How can a small protein cover a greasy surface that is studded with charges? The core-binding domain of the tyrosine recombinase XerC from Mannheimia succiniciproducens posed this problem, with helices that presented leucine, valine and alanine among arginines and lysines. Burying hydrocarbon is generally favorable, but taking water away from a charged group is costly unless another partner replaces it.

The target sequence was: MQTYLQKYWNYLRNERQVSSYTLTNYQRQMDAVMKILQENDIQNWRQVSPSVVRFILAQSKKSGLHEKSLALRLSALRQFLAFLV

The starting design, a helical minibinder of 92 residues, was: ENEKQFNEFIKKFKKDEGISDTLINVIIELWVKEGEVHFNLIGDAEKAIEKYEQLIKVAEVMIAKTSPSRPEPKKKLEKAKTDTEAKLAEAQ

Modelled complex:
């Protein structure tokens, strides 16, 4: 899982040249997603399903994540998975 | 900006021969949830409309690529599109 994330960070940094502020925000969100997945023994991106997405959303709400941060987390995950396609 | 990223994704999807249906379904679910968060929790109808319009375009491309011999995935995509069009109308 981390190998693909490192490729994505290099892609965003080098090819898309996103700002360091944007990159840092996406990294924070994906770190939180990775913790949720690891705690539930999900170790491969192929194991992420629509039900796992709903679980990530529910756990993020339960932890008290602000609404705009919740939208950012969903967007960060979606854009990363689109990179994998 | 966002439109350029979206168009690039659509071009990749149209050209890809071995696209994973599972991964695409996850991406669609995320788009639906993003729109719902913007509309229901944040109260930003304009951003929700943006997400729903993007999802409808993705669904149209996926429907066009779905084999006639696989009616179940096509039917699911058409329902997702129709449901999203209803949400778009409500947000406007």
């Amino acid at each position: 899982m981390q190998t693909y994330l490192q490729k994505y960070w290099n892609y965003l940094r080098n090819e898309r040249q996103v700002s360091s502020y944007t990159l840092t925000n996406y990294q924070r969100q994906m770190d939180a997603v990775m913790k949720i997945l690891q705690e539930n023994d999900i170790q491969n991106w192929r194991q992420v399903s629509p039900s796992v997405v709903r679980f990530i959303l529910a756990q993020s709400k339960k932890s008290g994540l602000h609404e705009k941060s919740l939208a950012l987390r969903l967007s960060a995950l979606r854009q990363f998975l689109a990179f994998l396609v | 900006e966002n439109e350029k990223q979206f168009n690039e994704f659509i071009k990749k999807f149209k050209k890809d021969e071995g696209i994973s249906d599972t991964l695409i379904n996850v991406i669609i679910e995320l788009w639906v949830k993003e729109g719902e968060v913007h509309f229901n929790l944040i109260g930003d109808a304009e951003k929700a409309i943006e997400k729903y319009e993007q999802l409808i375009k993705v669904a149209e491309v996926m429907i066009a690529k779905t084999s006639p011999s696989r009616p179940e995935p096509k039917k699911k995509l058409e329902k997702a599109k129709t449901d999203t069009e209803a949400k778009l109308a409500e947000a406007q």

However plausible they seem, all structures and binding effects described here were computed, not measured. The binder's second helix supplied most of the starting interface, with help from the first. Every substitution was made in the binder, and each new design was compared with the working design, meaning the best one up to that point.

The first design combined L23K and L30Y, and the modelled interaction became much weaker. Both leucines had projected from helix 2, with Leu23 against the target's Leu81, Leu84 and Val85, and Leu30 among its Val53, Leu74, Leu77 and Arg78. The variant could not be placed reliably on the target. A charge on a nonpolar patch, a bulky ring in a confined space, or both may have been responsible.

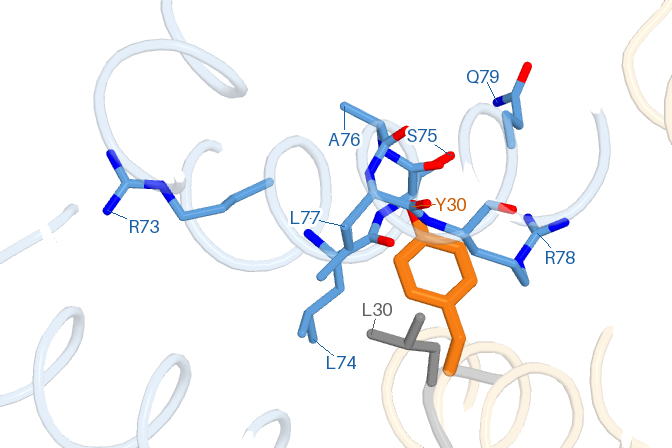
L30Y is overlaid on the earlier pose near target Leu74, Leu77 and Arg78, with the old side chain gray, the new one orange and the target blue. Only one of the repeated predictions is pictured each time, with dashes for its possible hydrogen bonds; some don't hold up in repeat predictions, and the text doesn't count them.

K33R, further along helix 2, left the predicted interaction about the same. The lysine had rested against target Arg54 and Leu57. Arginine kept the Leu57 contact and put its positive charge near Arg54, so one long, basic side chain offered no evident advantage over the other. Lys33 stayed.

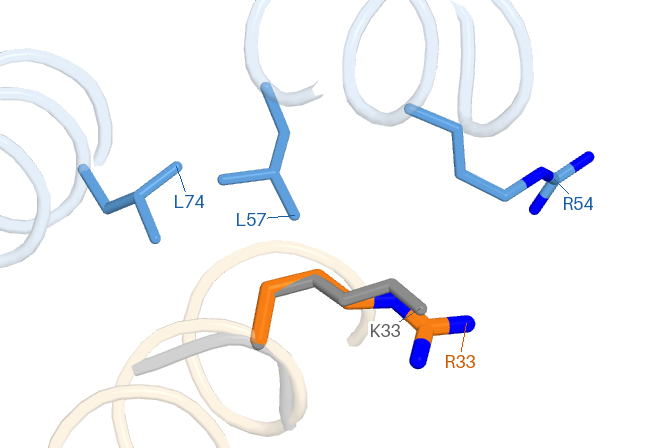
K33R is shown with target Arg54, Leu57 and Leu74.

With Q5N in helix 1, modelled binding was essentially unchanged. Glutamine had only grazed target Arg16 and Gln79, whereas the shorter asparagine hydrogen-bonded to both, and binder Lys12 gained contact with target Val85. Exposed hydrogen bonds often just replace bonds to water, which may explain the lack of benefit. The substitution was not kept.

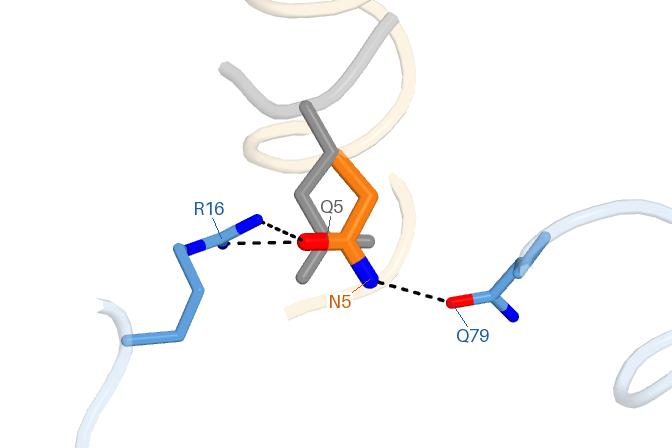
Q5N appears beside target Arg16 and Gln79.

T22M made no appreciable difference to the computed interaction and was also set aside. Threonine, early in helix 2, had brushed target Val48. Methionine reached toward Arg46 as well but met both target residues only lightly, apparently burying little of its added surface.

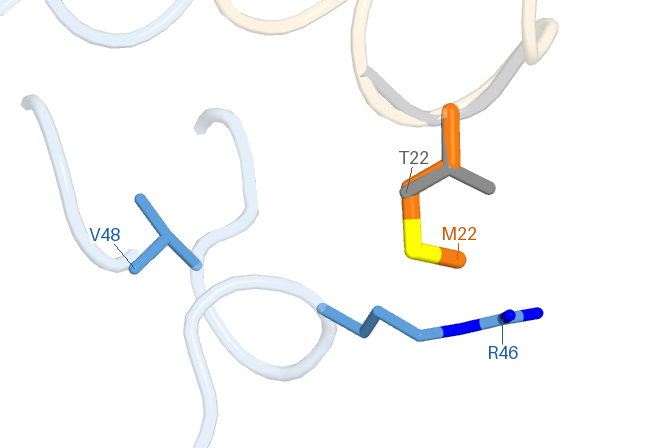
T22M is drawn with target Arg46 and Val48.

Pairing F9N with L30F weakened the modelled interaction greatly. In helix 1, Phe9 had covered target Ala82, and asparagine offered a small polar group in place of its ring. Phenylalanine at position 30 again put an aromatic group where leucine had fitted. No dependable pose emerged, and the two effects could not be separated.

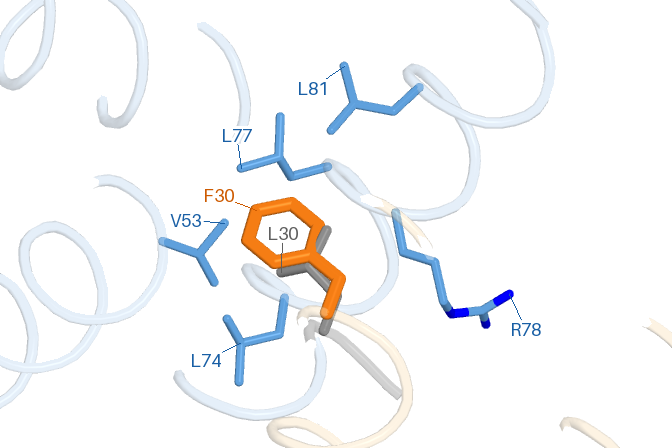
L30F is shown among target Val53, Leu74, Leu77, Arg78 and Leu81.

The next design carried D16A and V26T, and the modelled interaction grew much stronger. Val26 in helix 2 had lain against target Val48, Ser49, Pro50 and Leu81. Threonine, similar in shape but bearing a hydroxyl, kept all but the Pro50 contact and hydrogen-bonded to the backbone of Val48. In a binder loop, Asp16 had lacked a steady partner, while alanine lightly touched target Val85.

Elsewhere, binder Lys12 bonded to the backbone of target Phe83 and binder Thr22 met target Ser49, although binder Glu8 lost its salt bridge and Ile27 some of its packing. Satisfying backbone groups at the edge of a nonpolar patch plausibly helped, but neither substitution was tested alone. Both entered the working design.

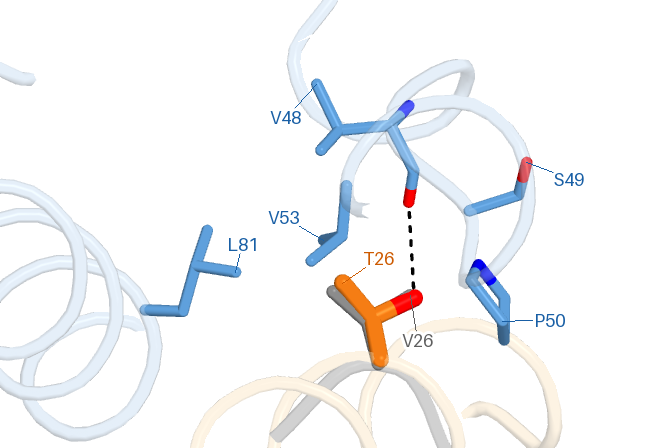
V26T is seen with target Val48, Ser49, Pro50 and Leu81.

K33Q together with I42W gave a far weaker predicted interaction. Lys33 had lain along target Arg54, Leu57 and Leu74, and glutamine lost the Arg54 contact. At the far end of helix 2, tryptophan touched target Glu67 and Lys68 just as isoleucine had. These modest differences did not account for so large a loss.

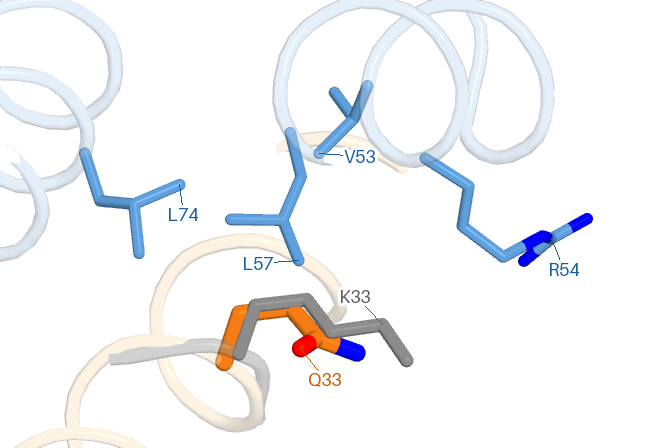
K33Q appears with target Val53, Arg54, Leu57 and Leu74.

Modelled binding fell sharply with N25Y and E34R, both in helix 2. Asn25 had scarcely reached target Pro50, but Glu34 had sat against target Leu74, Ser75 and Arg78, forming a salt bridge with the arginine. Reversing that charge probably turned attraction into repulsion, though the variant had no reliable pose and the tyrosine may have contributed.

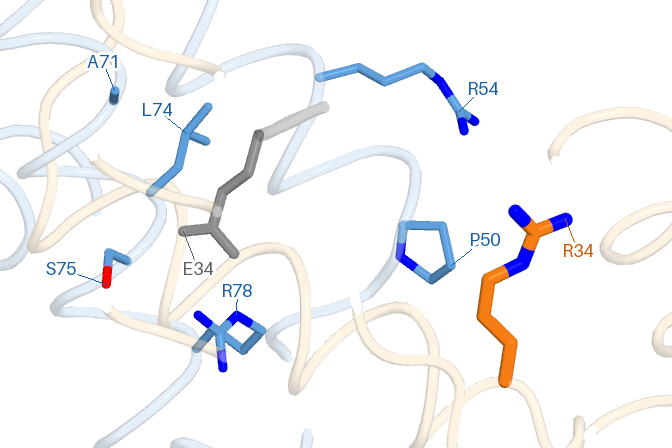
E34R is superimposed on the earlier pose near target Leu74, Ser75 and Arg78.

When T26M was combined with E34H, the computed interaction became much weaker. Methionine spread onto target Pro50 and Val53 but gave up the hydrogen bond to the Val48 backbone. Histidine replaced the salt bridge to target Arg78 with a hydrogen bond. Binder Glu29 also lost its contacts with target Pro50 and Val53, suggesting that methionine had merely displaced a neighbor. Either substitution could have been costly.

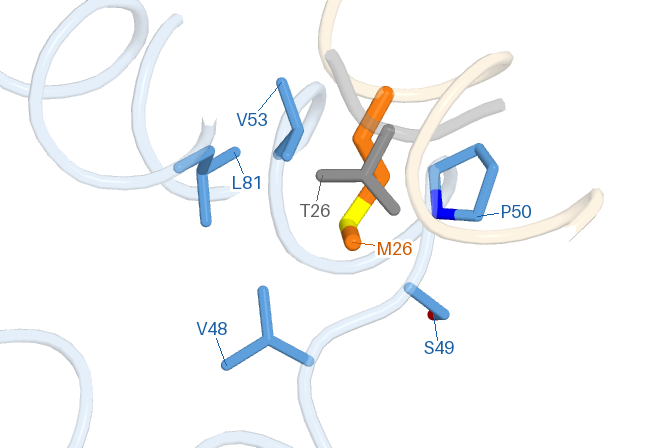
T26M is drawn among target Val48, Ser49, Pro50, Val53 and Leu81.

T26S alone held the modelled interaction roughly level. Serine preserved the bond to the backbone of target Val48 and the contact with Ser49, while no longer nestling against Val48 or Leu81. Binder Asn25 meanwhile met target Pro50. The hydroxyl therefore seemed to matter more than threonine's methyl group. The working design retained Thr26.

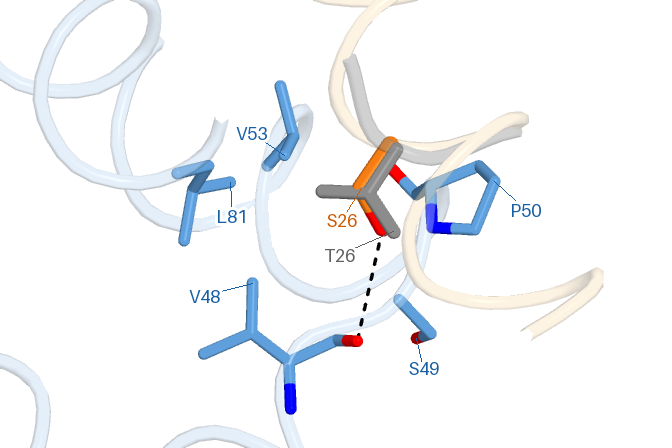
T26S is shown beside target Val48, Ser49 and Leu81.

W31F, in the middle of helix 2, strengthened the modelled interaction. Both rings leaned on target Arg78, and the only added packing was between binder Glu1 and target Gln79. The smaller ring may have fitted more comfortably beside the arginine, although the contacts did not establish why. Phe31 was carried forward.

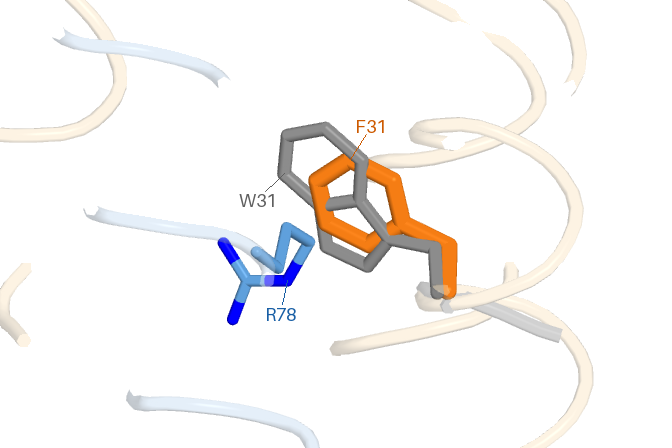
W31F appears next to target Arg78.

A design with K12Y and L23R was predicted to bind much more weakly. In helix 1, tyrosine still touched target Val85 but lacked lysine's hydrogen bonds to the backbone of Phe83 and Val85. Arginine at position 23 lay against target Leu81 and Leu84, losing leucine's contact with Val85, and binder Glu1 lost a salt bridge to target Arg78. As with L23K, a charge on this nonpolar patch was a plausible liability, but it was not isolated.

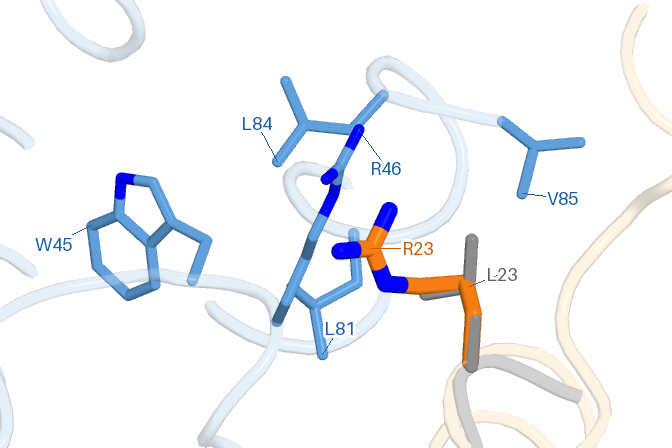
L23R is shown with target Leu81, Leu84 and Val85.

D44N and K76S had little effect on the computed interaction and were not adopted. These positions, in a loop and in helix 4 respectively, made no lasting target contact before or after. Binder Lys12 lost its bond to the backbone of target Val85, apparently at little cost.

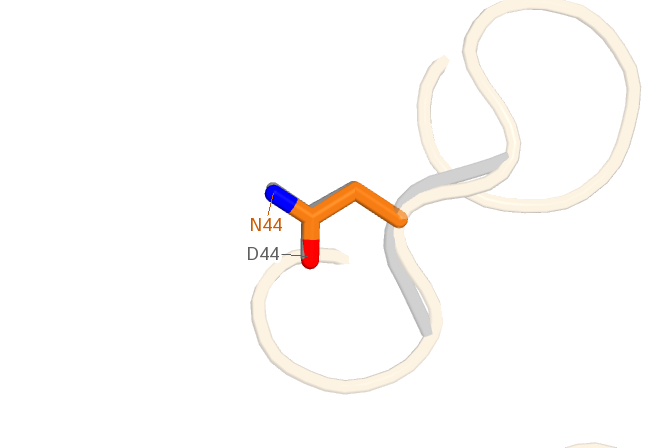
D44N is shown with no target residue near enough to draw.

The modelled interaction weakened substantially with H38R and K51M. Arginine, like the histidine it replaced in helix 2, contacted target Ala71. In helix 3, Lys51 had held its positive charge near target Arg78, and methionine settled against that residue instead. Removing a like charge might have seemed helpful, but another positive charge had been added at position 38, and binder Glu1 lost its hold on target Arg78 and Gln79.

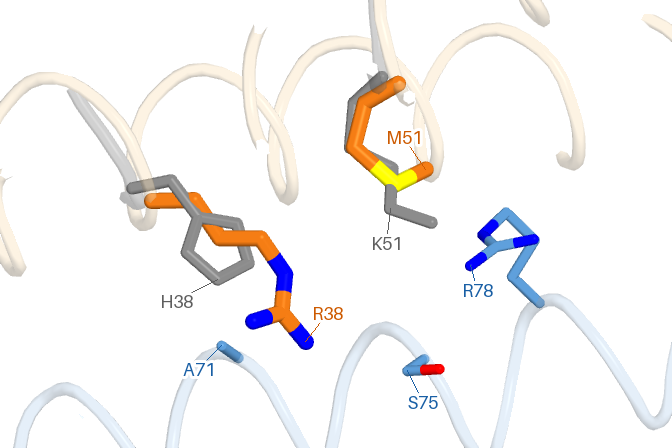
H38R and K51M are drawn with target Ala71, Ser75 and Arg78.

K51N by itself made the predicted interaction far weaker. Asparagine hardly reached target Arg78, binder Glu34 stopped packing against that arginine, and binder Glu1 again lost its contacts. Both replacements of Lys51 had thus accompanied a disturbance around target Arg78. Perhaps the lysine helped organize the binder's nearby acidic groups, a role that inspecting a single charge pair would miss.

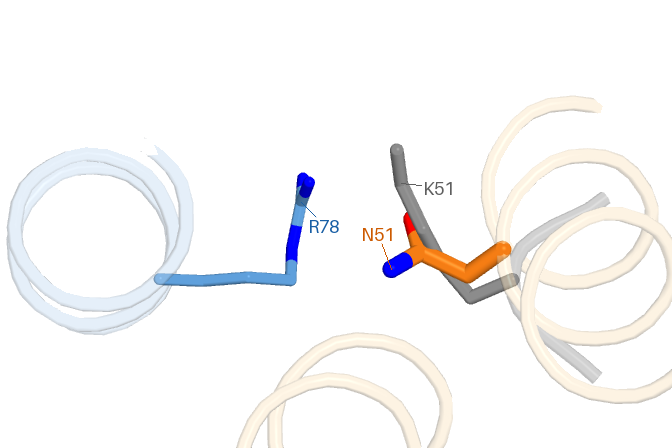
K51N is seen near target Arg78.

Introducing E1S and I27Y produced a weaker modelled interaction. Serine at the binder's amino terminus lost glutamate's contacts with target Arg78 and Gln79. In helix 2, tyrosine lay on target Arg78 and Ala82, whereas isoleucine had touched Leu81. Binder Leu23 and Thr26 also lost contact with target Leu81, as though the ring had propped the helix away. A regained salt bridge between binder Glu8 and target Arg16 evidently did not compensate.

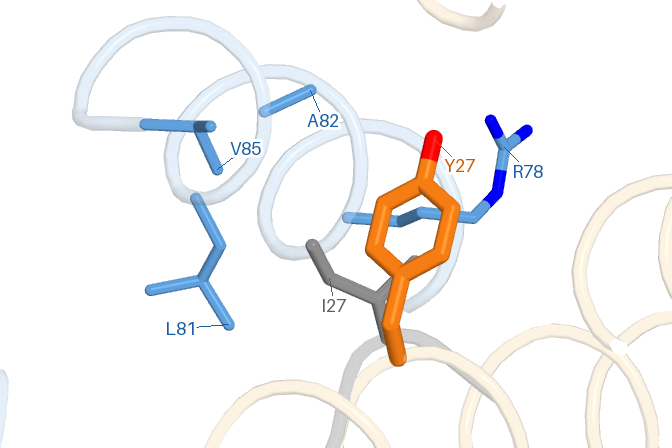
I27Y appears among target Arg78, Leu81, Ala82 and Val85.

With F13L and L55A, the modelled interaction became stronger. Phe13 in helix 1 had rested on target Val85, which leucine only skimmed, and position 55 in helix 3 had no steady target contact in either form. Binder Lys33 also lost contact with target Leu74. The contacts did not explain the gain, though smaller side chains might have let the binder's helices settle differently. Both substitutions joined the working design.

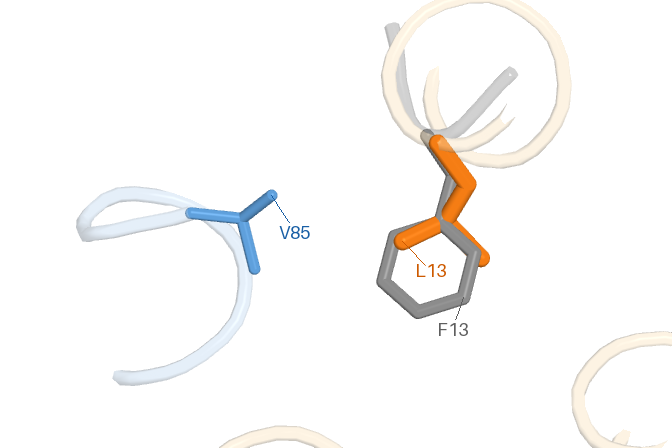
F13L is shown beside target Val85.

I19L with L30R caused a large drop in predicted binding. Ile19, in the loop before helix 2, had touched target Val85, and leucine preserved its nonpolar character. Arginine at position 30 introduced a charge where leucine had lain in a largely hydrophobic site next to target Arg78. That seemed the likelier cause, but the substitutions came together and yielded no trustworthy pose.

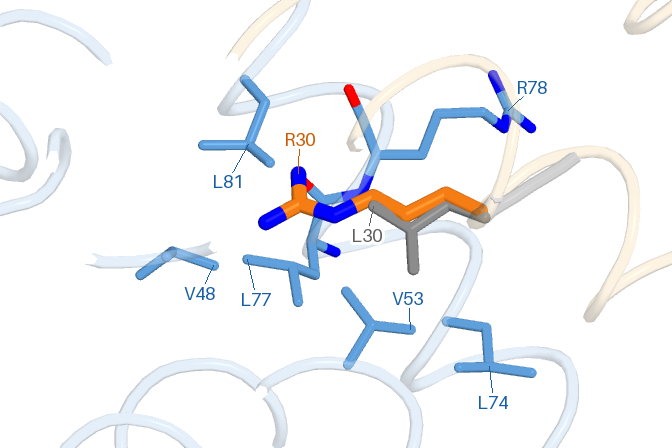
L30R is laid onto the earlier pose among target Val53, Leu74, Leu77 and Arg78.

The best design overall carried F13L, D16A, V26T, W31F and L55A. Its modelled interaction was much stronger than that of the starting design, and its interface was predicted with confidence.

Its sequence was: ENEKQFNEFIKKLKKAEGISDTLINTIIELFVKEGEVHFNLIGDAEKAIEKYEQAIKVAEVMIAKTSPSRPEPKKKLEKAKTDTEAKLAEAQ

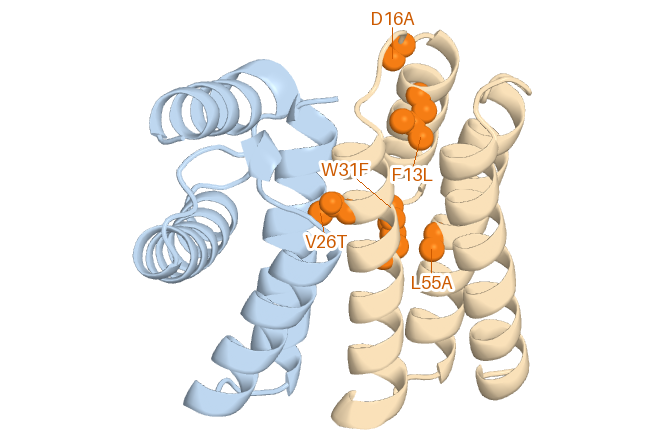
The whole final complex is shown with the target pale blue, the binder pale orange and the side chains that differ from the start as orange spheres.

For this target, the predictions favored a binder helix with an aliphatic center: Leu30 among target Val53, Leu74 and Leu77, and Leu23 and Ile27 against target Leu81. Binder Phe9 and Ile19 extended the nonpolar cover toward target Val85. At the edges, the favored side chains could bond to the target's backbone, with a small hydroxyl-bearing residue at binder position 26 and lysine at position 12. Around target Arg78, the preferred binder arrangement was glutamate at positions 1 and 34, phenylalanine over tryptophan at 31, and lysine at 51 despite its like charge.

The predictions argued against replacing binder Lys51. Less certainly, because the evidence came from paired substitutions, they also disfavored positive charges at binder positions 23, 30 and 34, aromatic rings at 27 and 30, and a long side chain without a hydroxyl at 26.